The target is a reductive dehalogenase domain-containing protein, and the sequence used here may be a single domain of it.

Target sequence: MFKYAMVFTVEMKKTAIEQAPSKKTIQEIFRTYYELGRAVNLISDFLREKGFNAQAIPAIGSNLNLTVMARDAGLGGFGKNGLLITPDYGPSVRLAAVLTDIENLPVNQRLDYDWLPDFCATCHACVKKCPAQAIYEKPMICKDGSEQHIDYKKCAVPFSKQHGCTVCIKECAFFKSDYKKIAAAYIRKEKAAK

The binder is a nanobody (VHH), numbered sequentially along its chain rather than by an antibody scheme.

Starting sequence: DVQLVESGGGLVQAGGSLRLSCAASGFTESFPFAYWGRQAPGKGREWVSGIDNDGTFKAYASSVKGRFTISRDNAKNTLYLQMNNLKPEDTALYYCVKDNLFFGGGFFFLAAFAYWGQGTQVTVSS

Here is the predicted structure of the unmutated complex.
């Protein structure tokens, strides 16, 4: 059993995602699948060459919850649609990981992301703009106690009729605007109200 | 439930060809993305090729570009991988993935994340 995970993000370029749904959006999705997957395989190979145990977890075929791992690694917090919201790229990232027994790796400074659910409770952009109307206003609680933010069966219907979909990313406030500006404004508003 | 069944693997000499199939059942809608992946023993999983919903956009890993061709038949809900000029390094378990929710930001809830089959073995002898 590996004790540690290195979690990696790559930007899905804004110019491609803002055109969603489109073939340019699909091109970017596939590019990031390939490039990030290749990168984590190379990193895993390098660690094994140096005598560490390592296992790459590319996006494709993974049964690990990379979004939860990324949050726990301090890369971001969750939005209403269940996507990871990062300070540098909002929700417009692809994730992968390397499991390892290497120790003393640098860790990200953990920012406070606990405000995001409260912010999203008053922001309805992804719910309103979803072509499938698949995003829950309140997450559904699954049988195992976990939360489901998107009705995936509804999401799949228009997704199948188009060239994919990332409308919930495109329409997110953290995609359209600077994370730091939104966070500063929200924190100031919360301090004034208390 | 959705089932994905890969077939068409086997033993082939270097330079030979194989055509893999992935039959899907249990859904009434076509999946928007489909991918082929592979894993050789002792190696990490490798993304091989992807195709969009109508088959007009296709993408390939650099190691297979020009040799492999992905295609789909939406009427049969079947994904194909034509593999030509096979090399010993193509030896792997090949599996298909249909991803109906994974389009950005990371993976959503695990139970509906993606569907994949058990795989079909391709072995390329020198």

The site includes a helical face bearing target K23, I26, F30, Y33 and Y34, the loop around I60, and surfaces around T67, G82, R94, Y152 and F159. All structures and binding outcomes here are computed, and none is measured. Each design adds one or more swaps to the working design, the best so far, and is compared with it.

## Design 1

F108Y is predicted to be harmless. In CDR3, F108 lies against target N81, G82, L83 and I150, whereas the tyrosine only grazes N65, T67 and G82. The contacts do not explain why losing this packing costs so little. The starting sequence remains the working design.

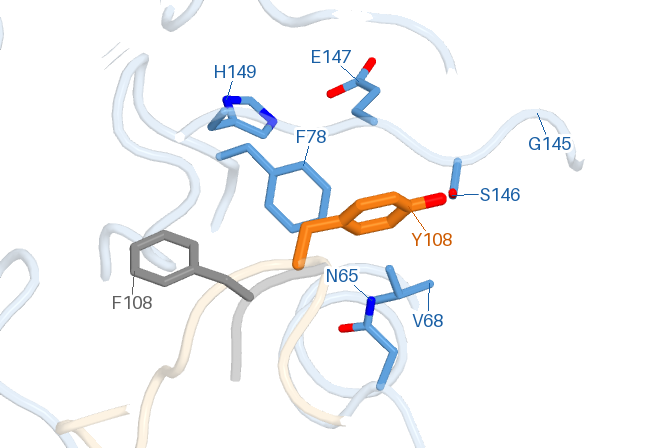
F108Y near target N65, V68, F78 and H149, with the old side chain gray, the new one orange and target residues blue. The close-ups each come from a single predicted structure, whose polar contacts are dashed; the text follows the consensus of the predictions, so the two can differ.

## Design 2

F107L ranks about the same and is not kept. The backbone hydrogen bond from this CDR3 position to target T67 fades to a light touch. Elsewhere, binder K43 gains a salt bridge to target D45, while binder Y35 and V97 lose packing on target F30 and I60, respectively. These changes may offset one another.

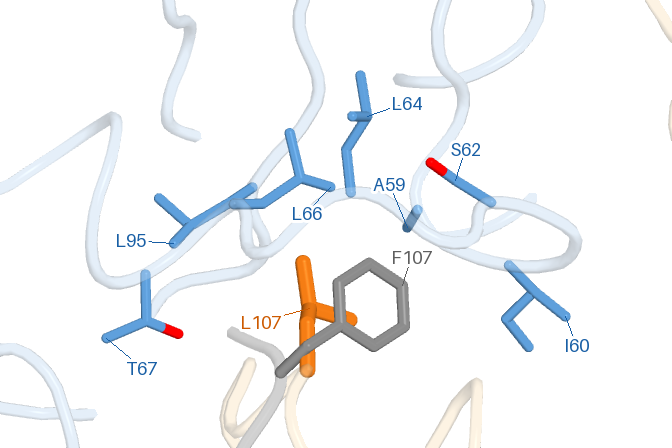
F107L beside target I60, L66, T67 and L95.

## Design 3

G50P+F57K+V97I is expected to be a far weaker binder and is discarded. No reliable pose emerges, so only the old contacts offer clues. Binder F57 covers target I26, Q27 and F30, a largely nonpolar patch that lysine may suit poorly. Proline constrains the CDR2 backbone near target F30, and isoleucine adds bulk where binder V97 meets target I60. Any of these could be responsible.

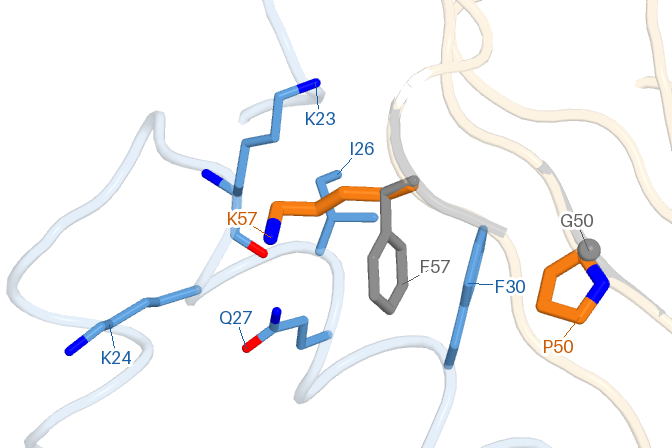
F57K and G50P laid onto the earlier pose, near target K23, I26, Q27 and F30.

## Design 4

G105E leaves the ranking essentially unchanged and is not adopted. The CDR3 glycine makes a backbone-to-backbone hydrogen bond with target V93. Glutamate instead lies along target R94 and forms a salt bridge with it, apparently an even trade.

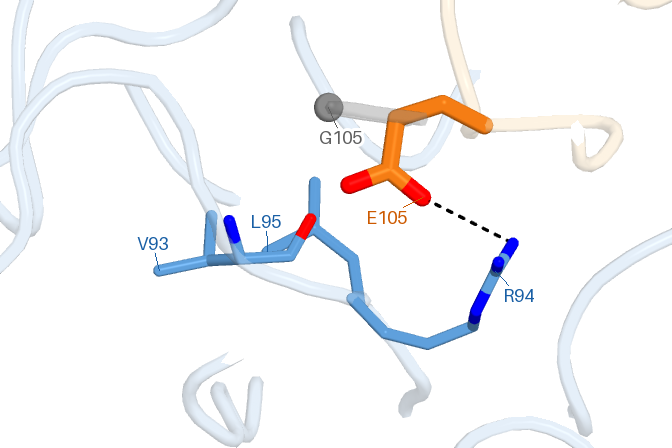
G105E near target V93, R94 and L95, with the old binder laid onto the new pose.

## Design 5

N53Q+G104K+A112S is predicted to be harmless, and the working design stays. In CDR2, N53 hydrogen-bonds to target H163 and the backbone of S160 and Q162, while the longer glutamine only rests on H163. In CDR3, K104 reaches target C155 and S112 bonds to the backbone of target S62. The pose shifts, and gains and losses seem to balance.

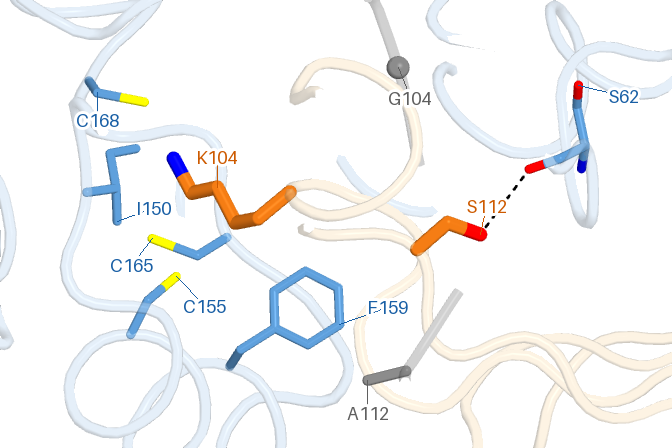
G104K and A112S near target S62, C155 and F159, with the old binder laid onto the new pose.

## Design 6

G105K+F108Y+F113W ranks worse and is dropped. Binder K105 loses the backbone bond to target V93, Y108 retains packing only on target L83, and position 113 makes no lasting contact before or after. The pose also moves. Glutamate at 105 pairs with target R94, so lysine may be repelled there, but this combination cannot establish that.

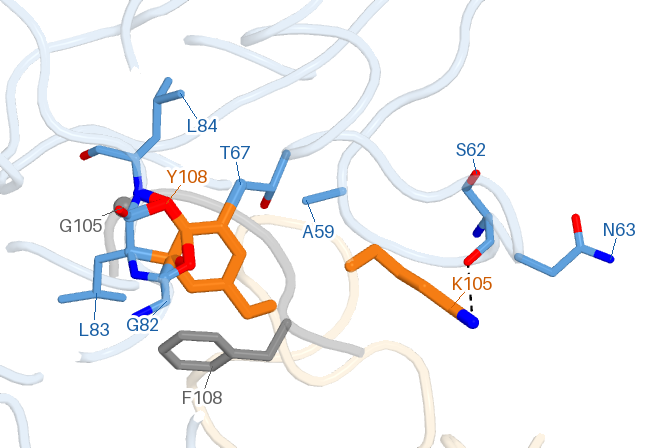
F108Y and G105K among target T67, G82, L83 and L84.

## Design 7

With F102W, the ranking holds level, and the swap is not retained. This CDR3 position trades packing on target Y33 for I29, F159, G164, C165 and T166, and adds a backbone hydrogen bond to target R94. The larger ring evidently fits, yet its broader contact brings no predicted gain.

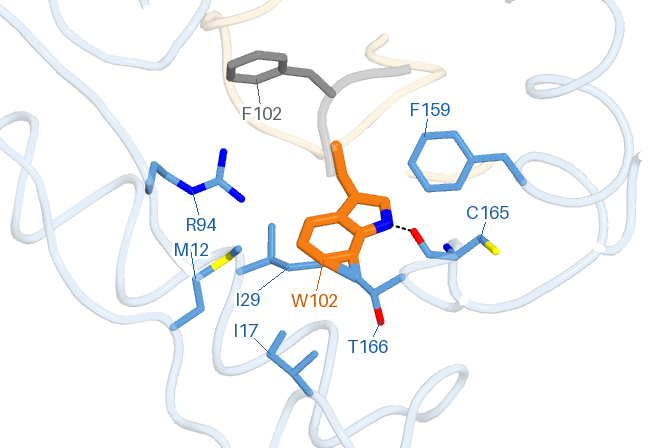
F102W among target I29, R94, F159, C165 and T166.

## Design 8

F33S+F102L+F103L is predicted to be very harmful and is rejected. The variant has no dependable pose. In the working design, F33 of CDR1 sits against target I26, F30, F159 and G164, while binder F102 and F103 meet target Y33 and C155. A small, polar serine would probably leave the first patch uncovered, although the leucines may share the blame.

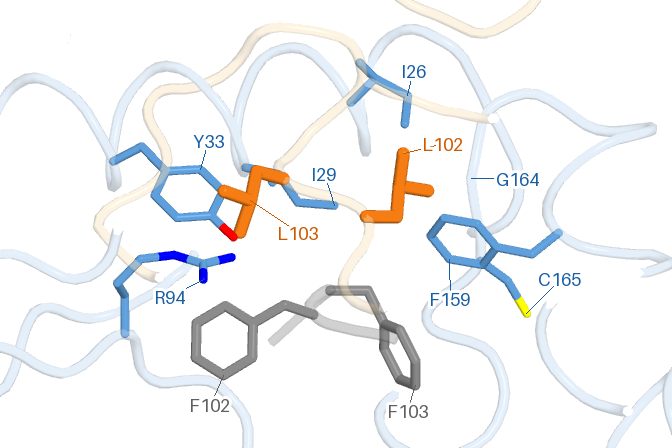
F102L and F103L laid onto the earlier pose, near target I29, Y33, F159 and C165.

## Design 9

D52K+F103N+G104F is expected to be a weaker binder and is set aside. Reversing the charge at CDR2 position 52 removes the salt bridge to target K23, and binder D54 loses its own as the pose shifts. N103 leaves target C155 to bond with the backbone of target A59, and F104 reaches target F159 and T166. The lost charge pairing is a plausible cause, though it is not isolated.

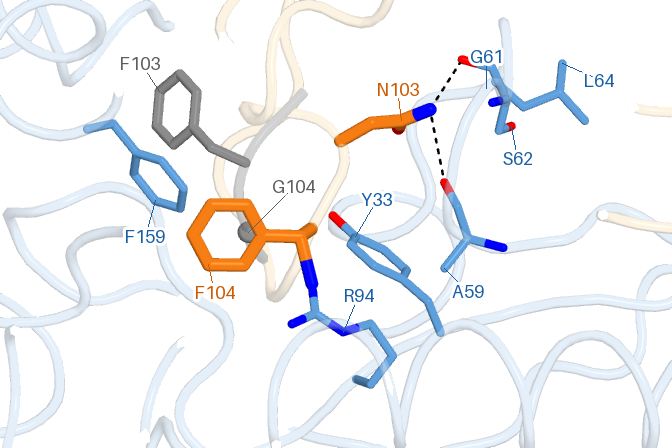
F103N and G104F near target Y33, A59 and F159, with the old binder laid onto the new pose.

## Design 10

E29Q+F33M+A114M ranks better and becomes the working design. In CDR1, position 29 stays peripheral, near target V157, and M33 preserves packing on target I26, F30 and F159. In CDR3, M114 reaches target Y33, where alanine had no stable contact. Binder F107 also gains target I150, and F108 gains target F78 and H149. Flexible, nonpolar methionines plausibly suit these surfaces, but no single swap can be credited.

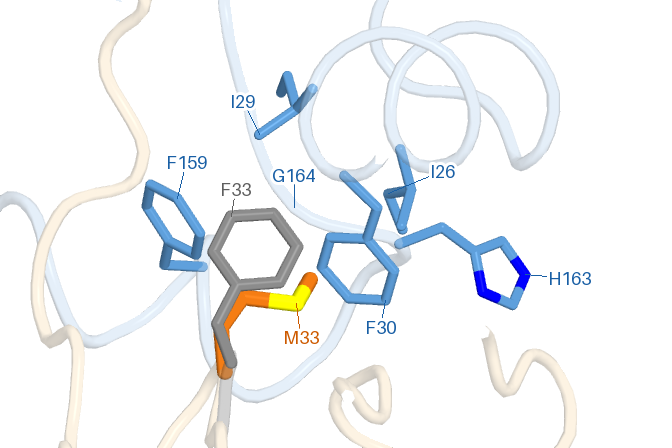
F33M against target I26, I29, F30 and F159.

## Design 11

D52E is predicted to be harmful and is not kept. Despite having the same charge, glutamate gives up the salt bridge to target K23, instead touching I26 and hydrogen-bonding to H163. The adjacent binder N53 loses its bond to the backbone of target Q162. The extra methylene probably upsets the local polar geometry.

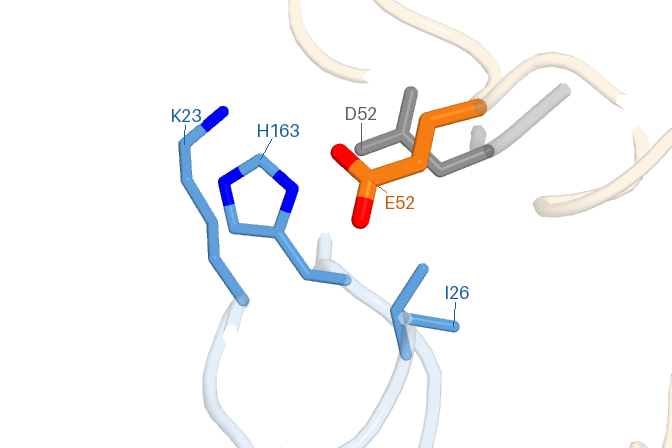
D52E with target K23, I26 and H163.

## Design 12

G104R ranks worse and is discarded. Glycine skims target R94 and L95, and arginine only brushes Y33 and R94, while binder W116 loses packing on target G61. Charge repulsion from target R94 or reduced loop flexibility could contribute. Lysine here is tolerated within design 5, however, so neither is a general rule.

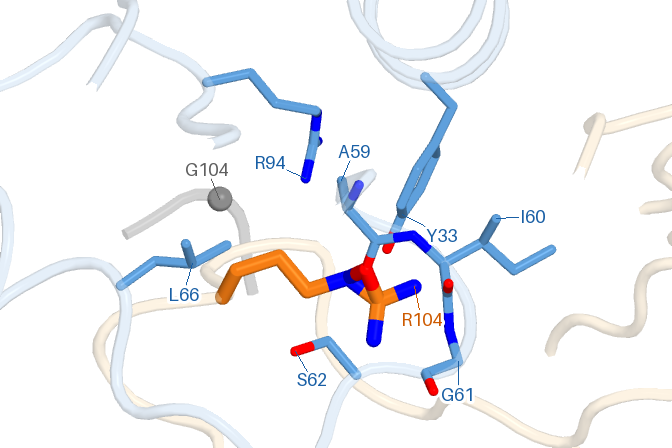
G104R near target Y33, I60 and R94, with the old binder laid onto the new pose.

## Design 13

G106L+F108Y+A112G is expected to be a stronger binder, and all of these CDR3 swaps are carried forward. L106 keeps the backbone bond to target T67 and adds nonpolar packing on target L95. Y108 holds most of the phenylalanine's contacts, and G112 relinquishes target Y152. Elsewhere, binder Y35 gains a hydrogen bond to target Y33, and binder F102 reaches target C165 and T166. F108Y alone is neutral in the starting sequence, hinting that the other swaps or the changed context matter.

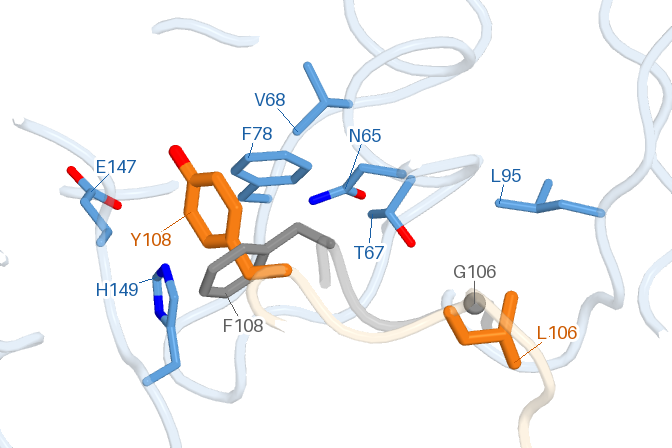
F108Y and G106L among target T67, V68, F78, L95 and H149.

## Design 14

The combination I51F+T56S+F109Q is predicted to be harmful and is left behind. In CDR2, position 51 remains marginal to target F30, and S56 loses the hydrogen bond to target K23. In CDR3, Q109 moves to target N65, surrendering both packing and a backbone bond with target Y152, which binder L110 now touches. Binder Y35 also loses target Y33. The cost may be spread over several sites.

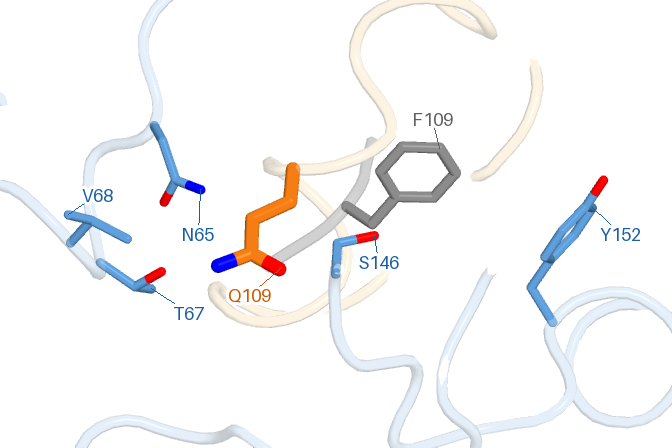
F109Q near target N65, T67, V68 and Y152.

## Design 15

I51M alone ranks worse, so isoleucine stays. Both side chains make only glancing contact with target F30, and the contacts do not account for the result. The branched isoleucine may help support CDR2 from within the nanobody.

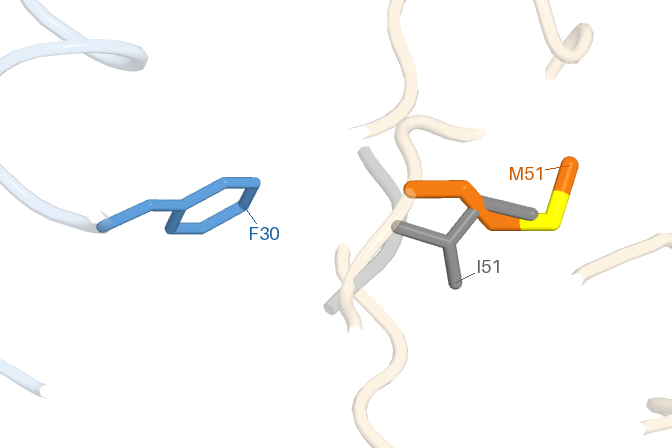
I51M beside target F30.

## Design 16

Y35G is expected to be a weaker binder and is not adopted. The CDR1 tyrosine lies against target F30, Y33 and I60 and hydrogen-bonds to Y33, whereas glycine scarcely reaches I60. Binder M33 picks up target Y33, but binder W47 loses target F30, and binder R45 and N53 lose hydrogen bonds. Removing the side chain probably leaves a gap that loosens the surrounding interface.

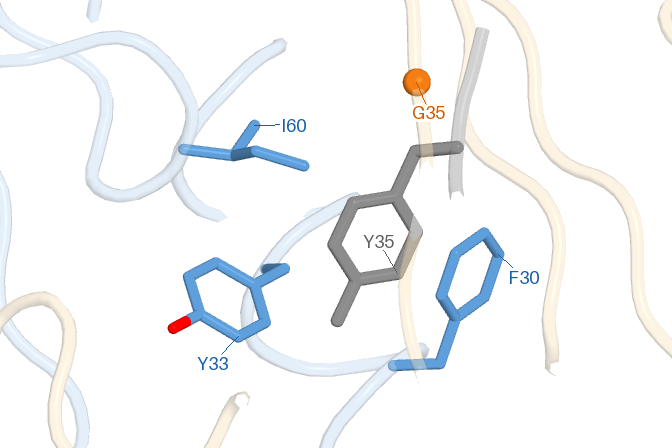
Y35G facing target F30, Y33 and I60.

## Design 17

G50F ranks far worse and is rejected. Glycine only skirts target F30, while the new ring presses on target F30 and Y33. The pose shifts, and binder Y35 loses its contacts with both. The phenylalanine seems to compete for occupied space. The poor result of design 3, which includes G50P, is also consistent with a preference for glycine.

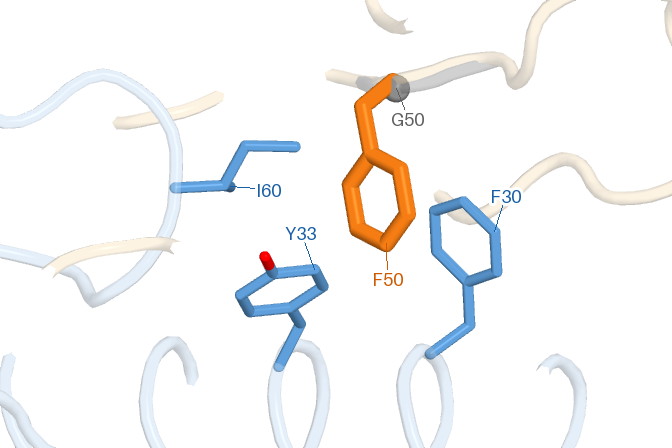
G50F near target F30, Y33 and I60, with the old binder laid onto the new pose.

## Design 18

Y35I is predicted to be helpful and enters the working design. Isoleucine keeps packing on target Y33 and I60, without tyrosine's hydrogen bond or its contact with target F30. Farther away, binder Y108 gains packing on target T67 and G82 and a hydrogen bond to H149, while losing packing on E147. Together with Y35G, this suggests that position 35 needs nonpolar bulk and can do without a ring or hydroxyl.

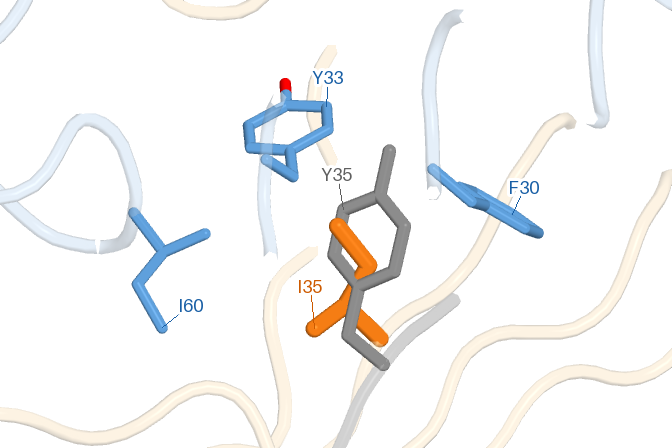
Y35I facing target F30, Y33 and I60.

## The final design

Design 18 is the best overall and carries E29Q+F33M+Y35I+G106L+F108Y+A112G+A114M. It ranks far better than the start, with moderate confidence in its predicted interface.

Final sequence: DVQLVESGGGLVQAGGSLRLSCAASGFTQSFPMAIWGRQAPGKGREWVSGIDNDGTFKAYASSVKGRFTISRDNAKNTLYLQMNNLKPEDTALYYCVKDNLFFGGLFYFLAGFMYWGQGTQVTVSS

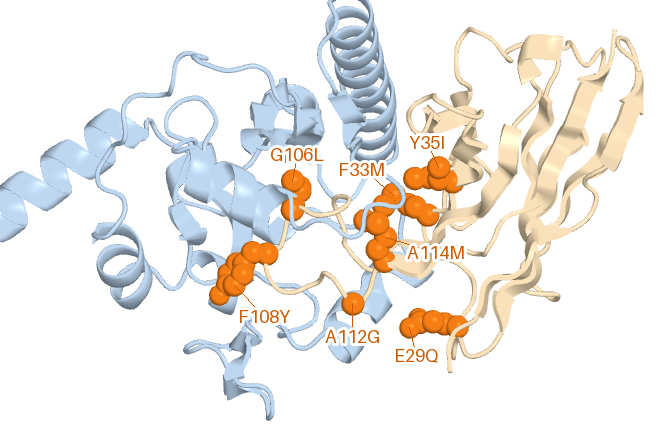
The whole final complex, with the target pale blue, the binder pale orange and side chains that differ from the start as orange spheres.

## What this target wants from a binder

The predictions favor nonpolar coverage of target I26, F30, Y33, Y34, I60 and F159. Binder M33, I35, W47 and F57 supply much of it, with F102 on target F159 and M114 on target I60. Among these positions, only 35 improves through a single swap, with a branched aliphatic side chain preferred.

At the polar edge, they favor retaining binder D52, N53 and T56. In the final model, these hydrogen-bond to target H163, the S160 and Q162 backbone, and K23, respectively.

In CDR3, the favored arrangement combines backbone hydrogen bonds to target N65, T67 and R94 with large side chains. Binder F107, Y108 and F109 cover the surface around target F78, G82, H149 and I150, and binder L110 and F113 meet target Y152.

The predictions argue against bulk at binder position 50, glycine at 35, methionine at 51, glutamate at 52 and arginine at 104. Combinations that strip nonpolar side chains from 33 or 57, or reverse the charge at 52, also fare poorly. Added contacts alone are an unreliable guide, and are most promising when they leave neighboring interactions in place.